A minibinder for a GOLD domain-containing protein from Photobacterium leiognathi

A tyrosine in a helical turn stands out at this site, which is otherwise built from strands and loops bearing histidines, threonines and acidic side chains. The target is a GOLD domain-containing protein from Photobacterium leiognathi, and the binder is a helical minibinder of 71 residues. All structures and effects on binding described here are computed, not measured.

Target sequence: MKNIILLIFMFISSMNISFADSLNKKVKMQTYEGYHRESCFHAKENDKLHVLFHSPHQIGFGIHWHTGGVYNTKTHNLVPYQEYYDSQEHSYSVTIPEDSTYCFDFTNLNEIKKVSSFEISLSYTLNQPKNSD

Starting binder: MYVKKLKEFAKEMKGKPAEEVVKEFKKRFPLGSPLFFLRQLEKWKDIFSPKEMEDLKKAFQEYAIELEAEN

Computed backbone of the complex, before any changes:
Amino acid sequence: MKNIILLIFMFISSMNISFADSLNKKVKMQTYEGYHRESCFHAKENDKLHVLFHSPHQIGFGIHWHTGGVYNTKTHNLVPYQEYYDSQEHSYSVTIPEDSTYCFDFTNLNEIKKVSSFEISLSYTLNQPKNSD
Amino acid sequence: MYVKKLKEFAKEMKGKPAEEVVKEFKKRFPLGSPLFFLRQLEKWKDIFSPKEMEDLKKAFQEYAIELEAEN
Repeated sequence: MKNIILLIFMFISSMNISFADSLNKKVKMQTYEGYHRESCFHAKENDKLHVLFHSPHQIGFGIHWHTGGVYNTKTHNLVPYQEYYDSQEHSYSVTIPEDSTYCFDFTNLNEIKKVSSFEISLSYTLNQPKNSD
Repeated sequence: MYVKKLKEFAKEMKGKPAEEVVKEFKKRFPLGSPLFFLRQLEKWKDIFSPKEMEDLKKAFQEYAIELEAEN
């Protein structure tokens, strides 16, 4: 007798429907004035980067990468410097210009006295996220 | 405000060798971003000459790499 049914369902393990999920991070900042942090990612030429972030306090924001060797390294800015005031979510979209490691960079712009730290909520996607398997 | 402190620092550093400026920046602004400072300097056109700016960019970019290697 033929059994047709058994083959159908070992695919439950396929967490397969790949979403272009954002990578979500919390960037912990000290409230010390001028404190900076970086959060870095790998990207390839022509990836479409979409960024969302929110900070409860005023920060400076940038994205940078480096080229060159040990003795002639140059630093490039992917976006112009931005200074952001609290409470609003901010977004950018930009095309990655070359294969490299890119870093978000955040700087605390004001002394904040009542707490010792705060968090920046950061989400980003690249056109071909790693979990698109 | 941090940006104001950086502007006063830049004025104080005018005429100094770039390597000395980096050393003073590290001392006064520990964990401060060299790249953030360079972005501010590009806005303040009259503090440093073009040659001084060229030297500062090189020195502060080298410091930025050093910081990233520490992480």

The tyrosine is the target's Tyr81, and binder helix 3 lies against it. Binder helix 1 meets the target around Glu33 and Leu109, while helix 4 reaches His64, His66 and Thr75. Each step makes one or more mutations in the template, the best design so far, and is judged against it.

Step 1. In this binder, F29I is predicted to reduce binding sharply. Binder Phe29 sits in a loop and has no lasting contact with the target, yet the isoleucine variant cannot be placed with confidence. Interface contacts do not explain this, though the ring may help hold the binder in shape.

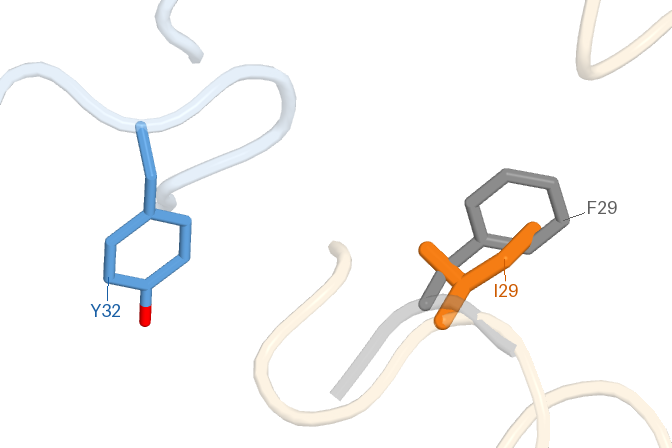
F29I near target Tyr32, with the old side chain in gray, the new one in orange and target residues in blue. These views use one predicted model apiece and draw its polar contacts as dashes; the text counts only contacts that most of the models share.

Step 2. With R39L installed, the design is expected to prove a far inferior binder. Arg39, in binder helix 3, forms a salt bridge with target Asp105, hydrogen-bonds to Asn77 and lies against Tyr81. Leucine offers neither charge nor hydrogen-bond donors, which probably explains why no reliable complex emerges.

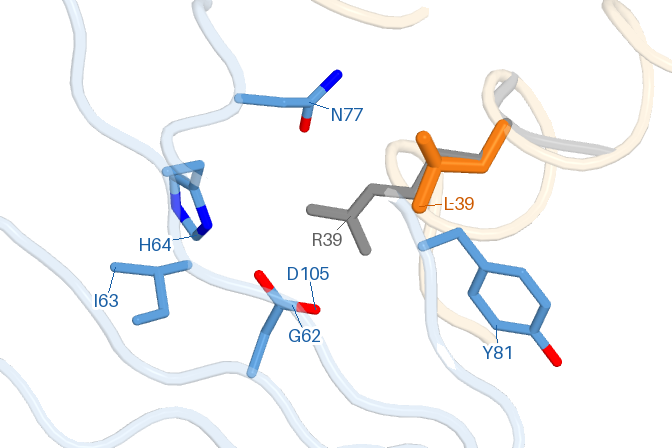
R39L laid onto the template's pose, with target Asn77, Tyr81 and Asp105.

Step 3. In this model, Q61K appears to leave the binder much worse at binding the target. Gln61, in binder helix 4, rests on target Thr75, whereas the lysine variant has no well-defined position. A positive charge may be unwelcome near target Lys74, or the neutral amide may simply fit better.

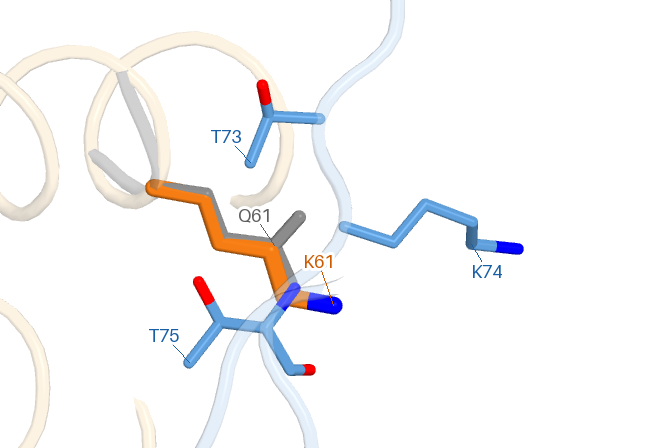
Q61K laid onto the template's pose, with target Thr73, Lys74 and Thr75.

Step 4. Modeling suggests that, upon L35E, the binder loses much of its affinity. Leu35, in binder helix 3, covers target His64 and Thr75, and with glutamate the docking becomes uncertain. Burying a carboxylate is costly, and probably more so near the target's Glu38 and Asp105.

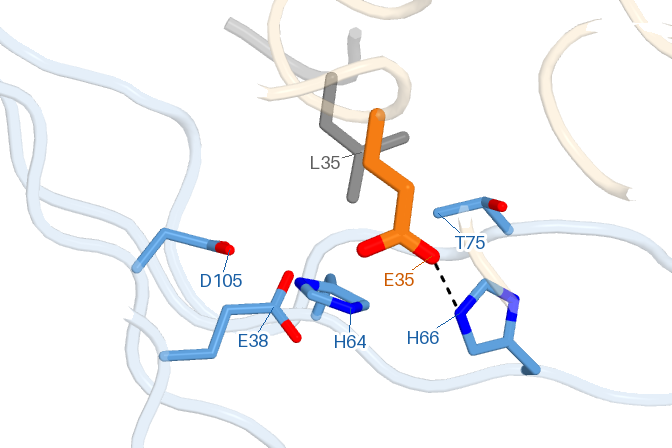
L35E with target Glu38, His64, Thr75 and Asp105.

Step 5. For the K5R, F29W and F36I variant, predicted affinity falls steeply. In the template, Lys5 of helix 1 pairs with target Glu33, and Phe36 of helix 3 touches target Tyr81, Thr107 and Leu109. Arginine keeps the charge, but isoleucine removes a contacting ring and tryptophan enlarges loop position 29. The variant finds no dependable pose, and any of these mutations could be responsible.

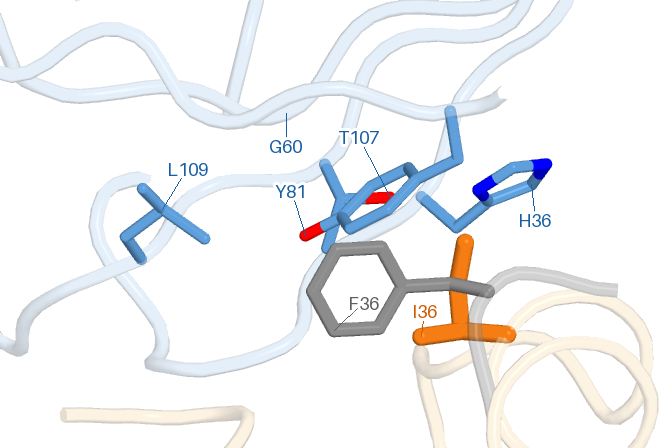
F36I with target Tyr81, Thr107 and Leu109.

Step 6. With Y2F, S33V and Q61K, predicted binding deteriorates badly. Tyr2, in binder helix 1, lies across target Glu33, Gly34, Thr107 and Leu109, and Ser33, in a binder loop, touches target His36. Both lose a hydroxyl, and the complex is no longer clearly defined. Since Q61K does comparable damage alone, the step says little about the other mutations.

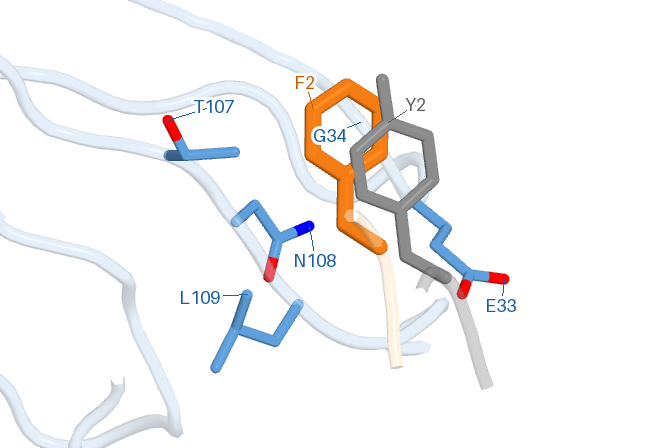
Y2F with target Glu33, Gly34, Thr107 and Leu109.

Step 7. Together, L31M, S33L and Q40F are predicted to reduce binding greatly. Binder loop residue Leu31 rests on target Tyr32 and Tyr35 and makes backbone hydrogen bonds with His36, while Gln40 of binder helix 3 only grazes target Tyr81. No trustworthy pose remains. Bulkier side chains at 33 and 40 could crowd the interface, but their effects cannot be separated from that of the methionine.

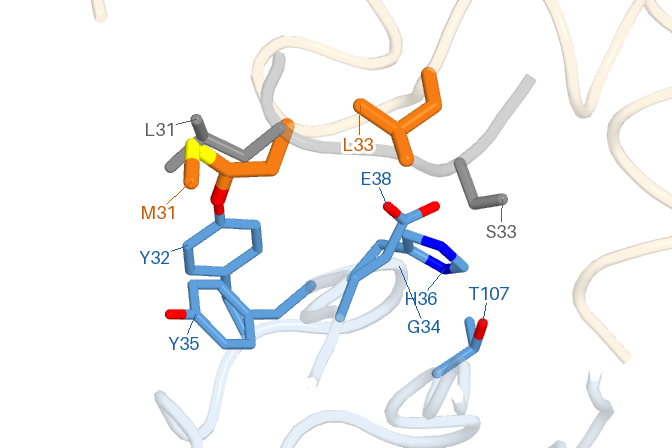
L31M and S33L with target Tyr32, Tyr35 and His36.

Step 8. With F36Y installed, the design is expected to prove a superior binder. The ring in helix 3 keeps its contacts with target Thr107 and Leu109, trades Tyr81 for Gly60 and gains a hydrogen bond to Asp86. Elsewhere, binder Glu42 settles against target Tyr81, and the backbone of binder Gly32 bonds to target His36. Tyrosine likely suits this spot because it preserves the aromatic packing while offering a hydroxyl to the carboxylate at its edge. This variant becomes the template.

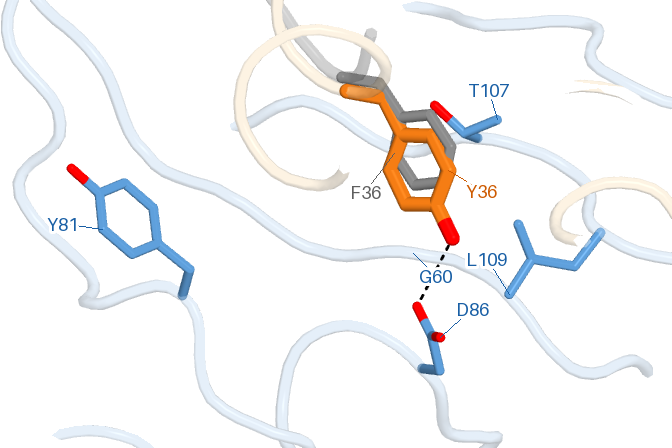
F36Y with target Gly60, Asp86, Thr107 and Leu109.

Step 9. In this model, M1S, E42Y and L67H appear to leave the binder better at binding the target. His67, in binder helix 4, packs against and hydrogen-bonds to target His36, which leucine only brushed. Tyr42, in helix 3, takes over the contact with target Tyr81 and removes a negative charge facing a rather acidic site. Terminal Ser1, like methionine, hardly engages the target.

Binder Leu38, Lys43 and Tyr36 gain packing on target Tyr81, Tyr84 and Asp86, respectively. Binder Lys5 loses its packing on target Glu33, and binder Leu31 loses its hold on target Tyr35 and the His36 backbone. His67 and Tyr42 are plausible contributors, but neither is tested alone. All three mutations pass into the template.

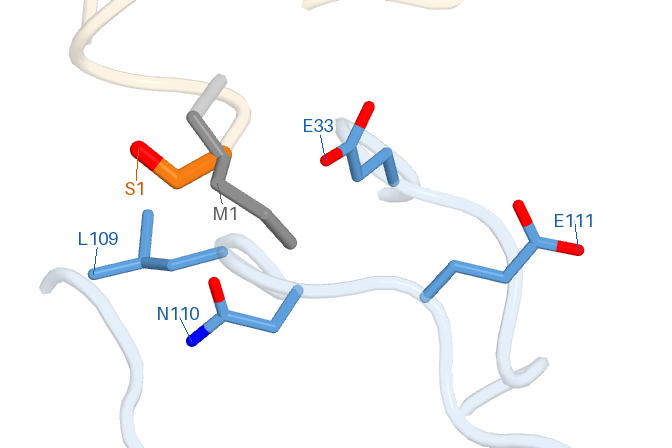
M1S with target Glu33, Leu109, Asn110 and Glu111.

Step 10. Modeling suggests that, upon S1M, Y2F and Y36A, the binder suffers a large loss of affinity. The variant cannot be docked reliably. Alanine strips out the ring and hydroxyl with which binder Tyr36 engages target Tyr84, Asp86, Thr107 and Leu109. That is the likeliest cause, although the restored methionine and the missing Tyr2 hydroxyl may also matter.

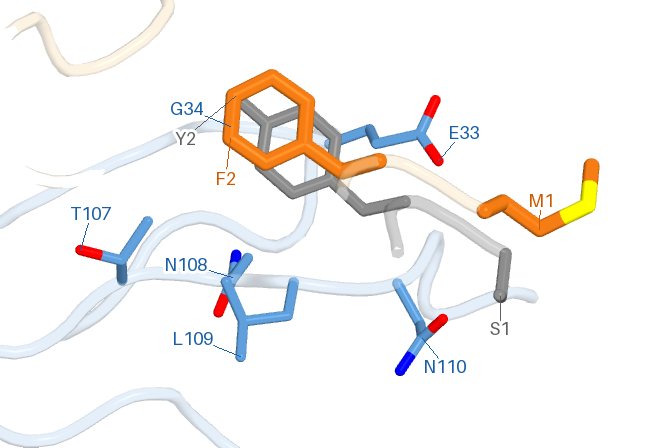
Y2F and S1M with target Glu33, Gly34, Leu109 and Asn110.

Step 11. For the R39H, Y42F and I65E variant, computed affinity falls far below the template's. Binder His39 still touches target Tyr81 and Tyr84 and bonds to the Tyr81 backbone, but arginine's links to Asn77 and Asp105 are gone. Binder Phe42 stays on target Tyr81. In helix 4, Glu65 keeps isoleucine's contact with target Thr73 and exchanges Lys74 for a hydrogen bond to His66.

Binder Leu31 regains its backbone bond to target His36, but binder His67 loses its own bond there, and binder Tyr36 and Lys43 leave target Tyr84. The lost salt bridge would fit step 2, though the blame may be shared.

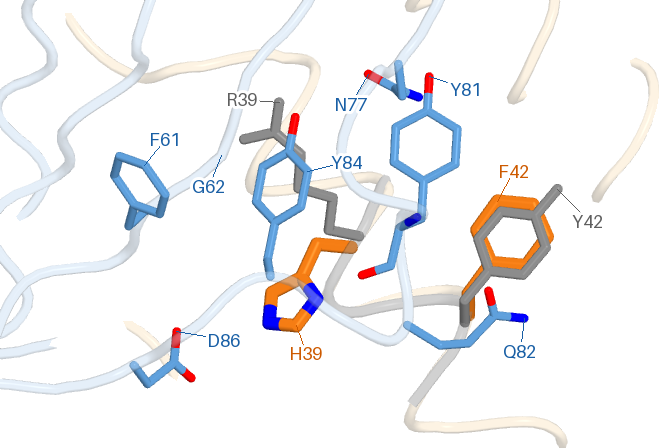
R39H and Y42F with target Asn77, Tyr81 and Tyr84.

Step 12. With S1F, Y2W and L31T, predicted binding deteriorates severely, and the binder's placement is uncertain. Binder Ser1 and Leu31 only skim the target in this template, so Tyr2 has the most to lose. Tryptophan might disturb its backbone hydrogen bonds with target Glu33 and Leu109, but a reshaped loop at binder position 31 is also possible.

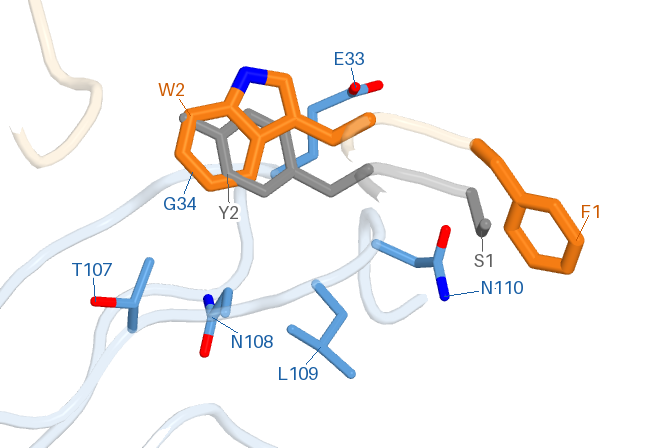
Y2W and S1F with target Glu33, Thr107, Leu109 and Asn110.

Step 13. In this binder, Y2K, S33T and R39Y are predicted to reduce binding drastically. Lysine removes the ring lying on target Thr107 and Leu109, threonine adds a branch beside target His36, and tyrosine cannot form arginine's salt bridge to target Asp105. No convincing complex results. The pattern at binder position 39 holds, but no single cause is isolated.

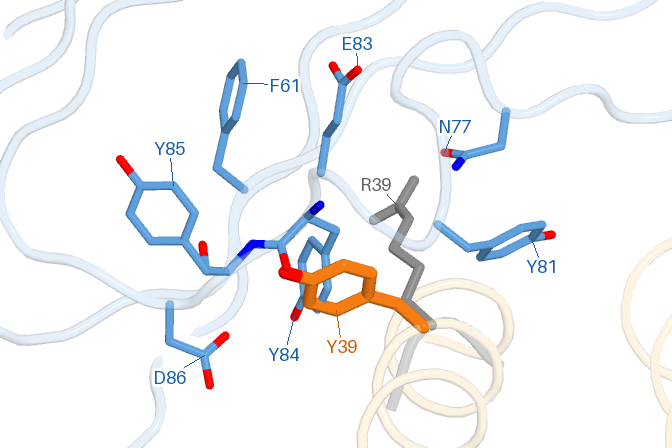
R39Y laid onto the template's pose, with target Asn77, Tyr81, Tyr84 and Asp86.

Step 14. With Q40Y installed, the design is expected to prove a much poorer binder. Gln40, in binder helix 3, makes only glancing contact with target Tyr84 and Asp86, whereas tyrosine packs on Asp86 and hydrogen-bonds to it. These contacts do not account for the loss. Asp86 already has a partner in binder Tyr36, and another brings no net benefit here.

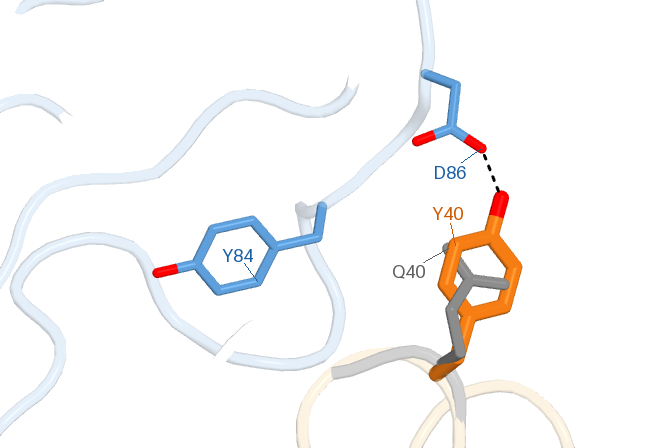
Q40Y with target Tyr84 and Asp86.

Step 15. In this model, I65N appears to leave the binder worse at binding the target. Like isoleucine, the asparagine in helix 4 touches target Thr73 and Lys74, and it adds hydrogen bonds to Thr75 and to the backbone of Thr73 and Thr75. However, binder Gln61 loses its hydrogen bonds with target Thr75, and binder Leu38 leaves target Tyr81. The new bonds seem merely to displace existing ones, while giving up a nonpolar side chain better suited to a helix.

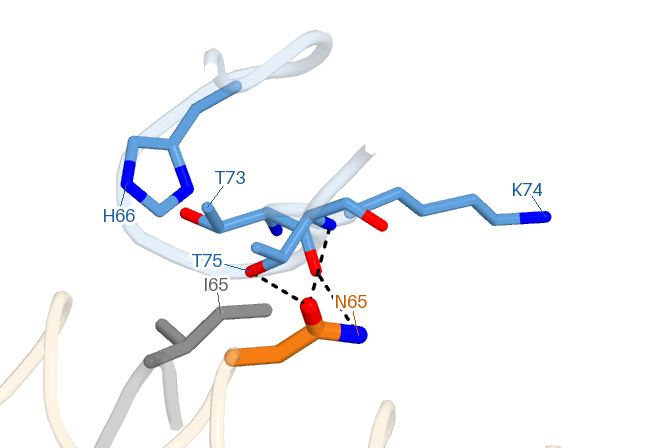
I65N with target Thr73, Lys74 and Thr75.

Step 16. Modeling suggests that, upon Y2W, G32F and S33T, the binder loses a great deal of affinity. Binder Gly32 and Ser33 sit in the loop beside target His36, where larger side chains may not fit, and tryptophan again replaces the tyrosine lying on target Glu33 and Leu109. With no reliable pose to inspect, the cause remains open.

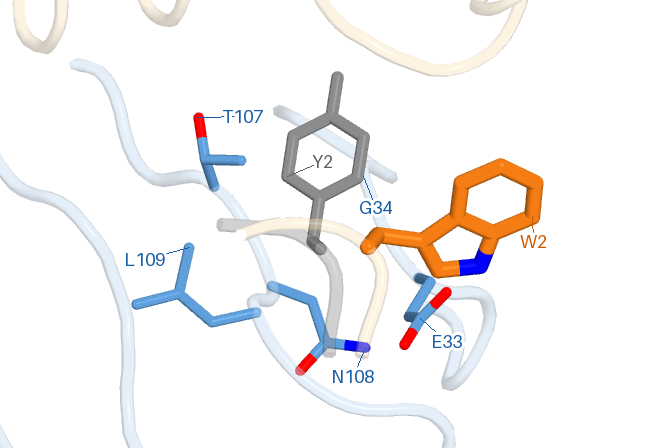
Y2W laid onto the template's pose, with target Glu33, Gly34, Thr107 and Leu109.

The best design is the template from step 9, carrying M1S, F36Y, E42Y and L67H. It is predicted to bind far better than the starting design, and its interface is modeled with confidence.

Final binder: SYVKKLKEFAKEMKGKPAEEVVKEFKKRFPLGSPLYFLRQLYKWKDIFSPKEMEDLKKAFQEYAIEHEAEN

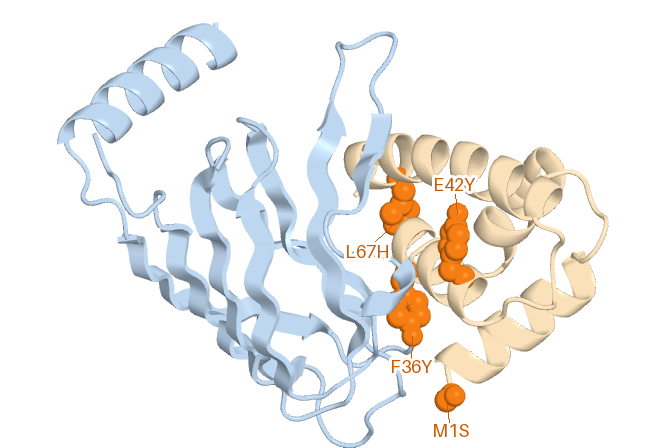
The final complex, with the target in pale blue, the binder in pale orange and the side chains that differ from the start as orange spheres.

The predictions favor an interface centered on binder helix 3. Position 36 wants a tyrosine that packs on target Thr107 and Leu109 while bonding to Asp86. Position 39 wants an arginine reaching target Asn77 and Asp105, and position 35 a nonpolar side chain over target His64 and Thr75. In helix 4, neutral Gln61 and hydrophobic Ile65 are preferred along target Thr73 to Thr75.

Tyr42 on target Tyr81 and His67 on target His36 are favored as part of a combination. Binder Tyr2 and the small Gly32 and Ser33 seem worth keeping, although they are only ever changed alongside other residues. Binder Lys5 pairs with target Glu33, and binder Glu68 bonds to target His64 and His66 despite the like charge of target Glu38 nearby.

The predictions argue against glutamate at binder position 35, lysine at 61, tyrosine at 40 and asparagine at 65. They also argue against replacing Arg39, or Phe29 despite its lack of steady target contact. An added hydrogen bond looks most useful where it preserves the packing and bonds already in place.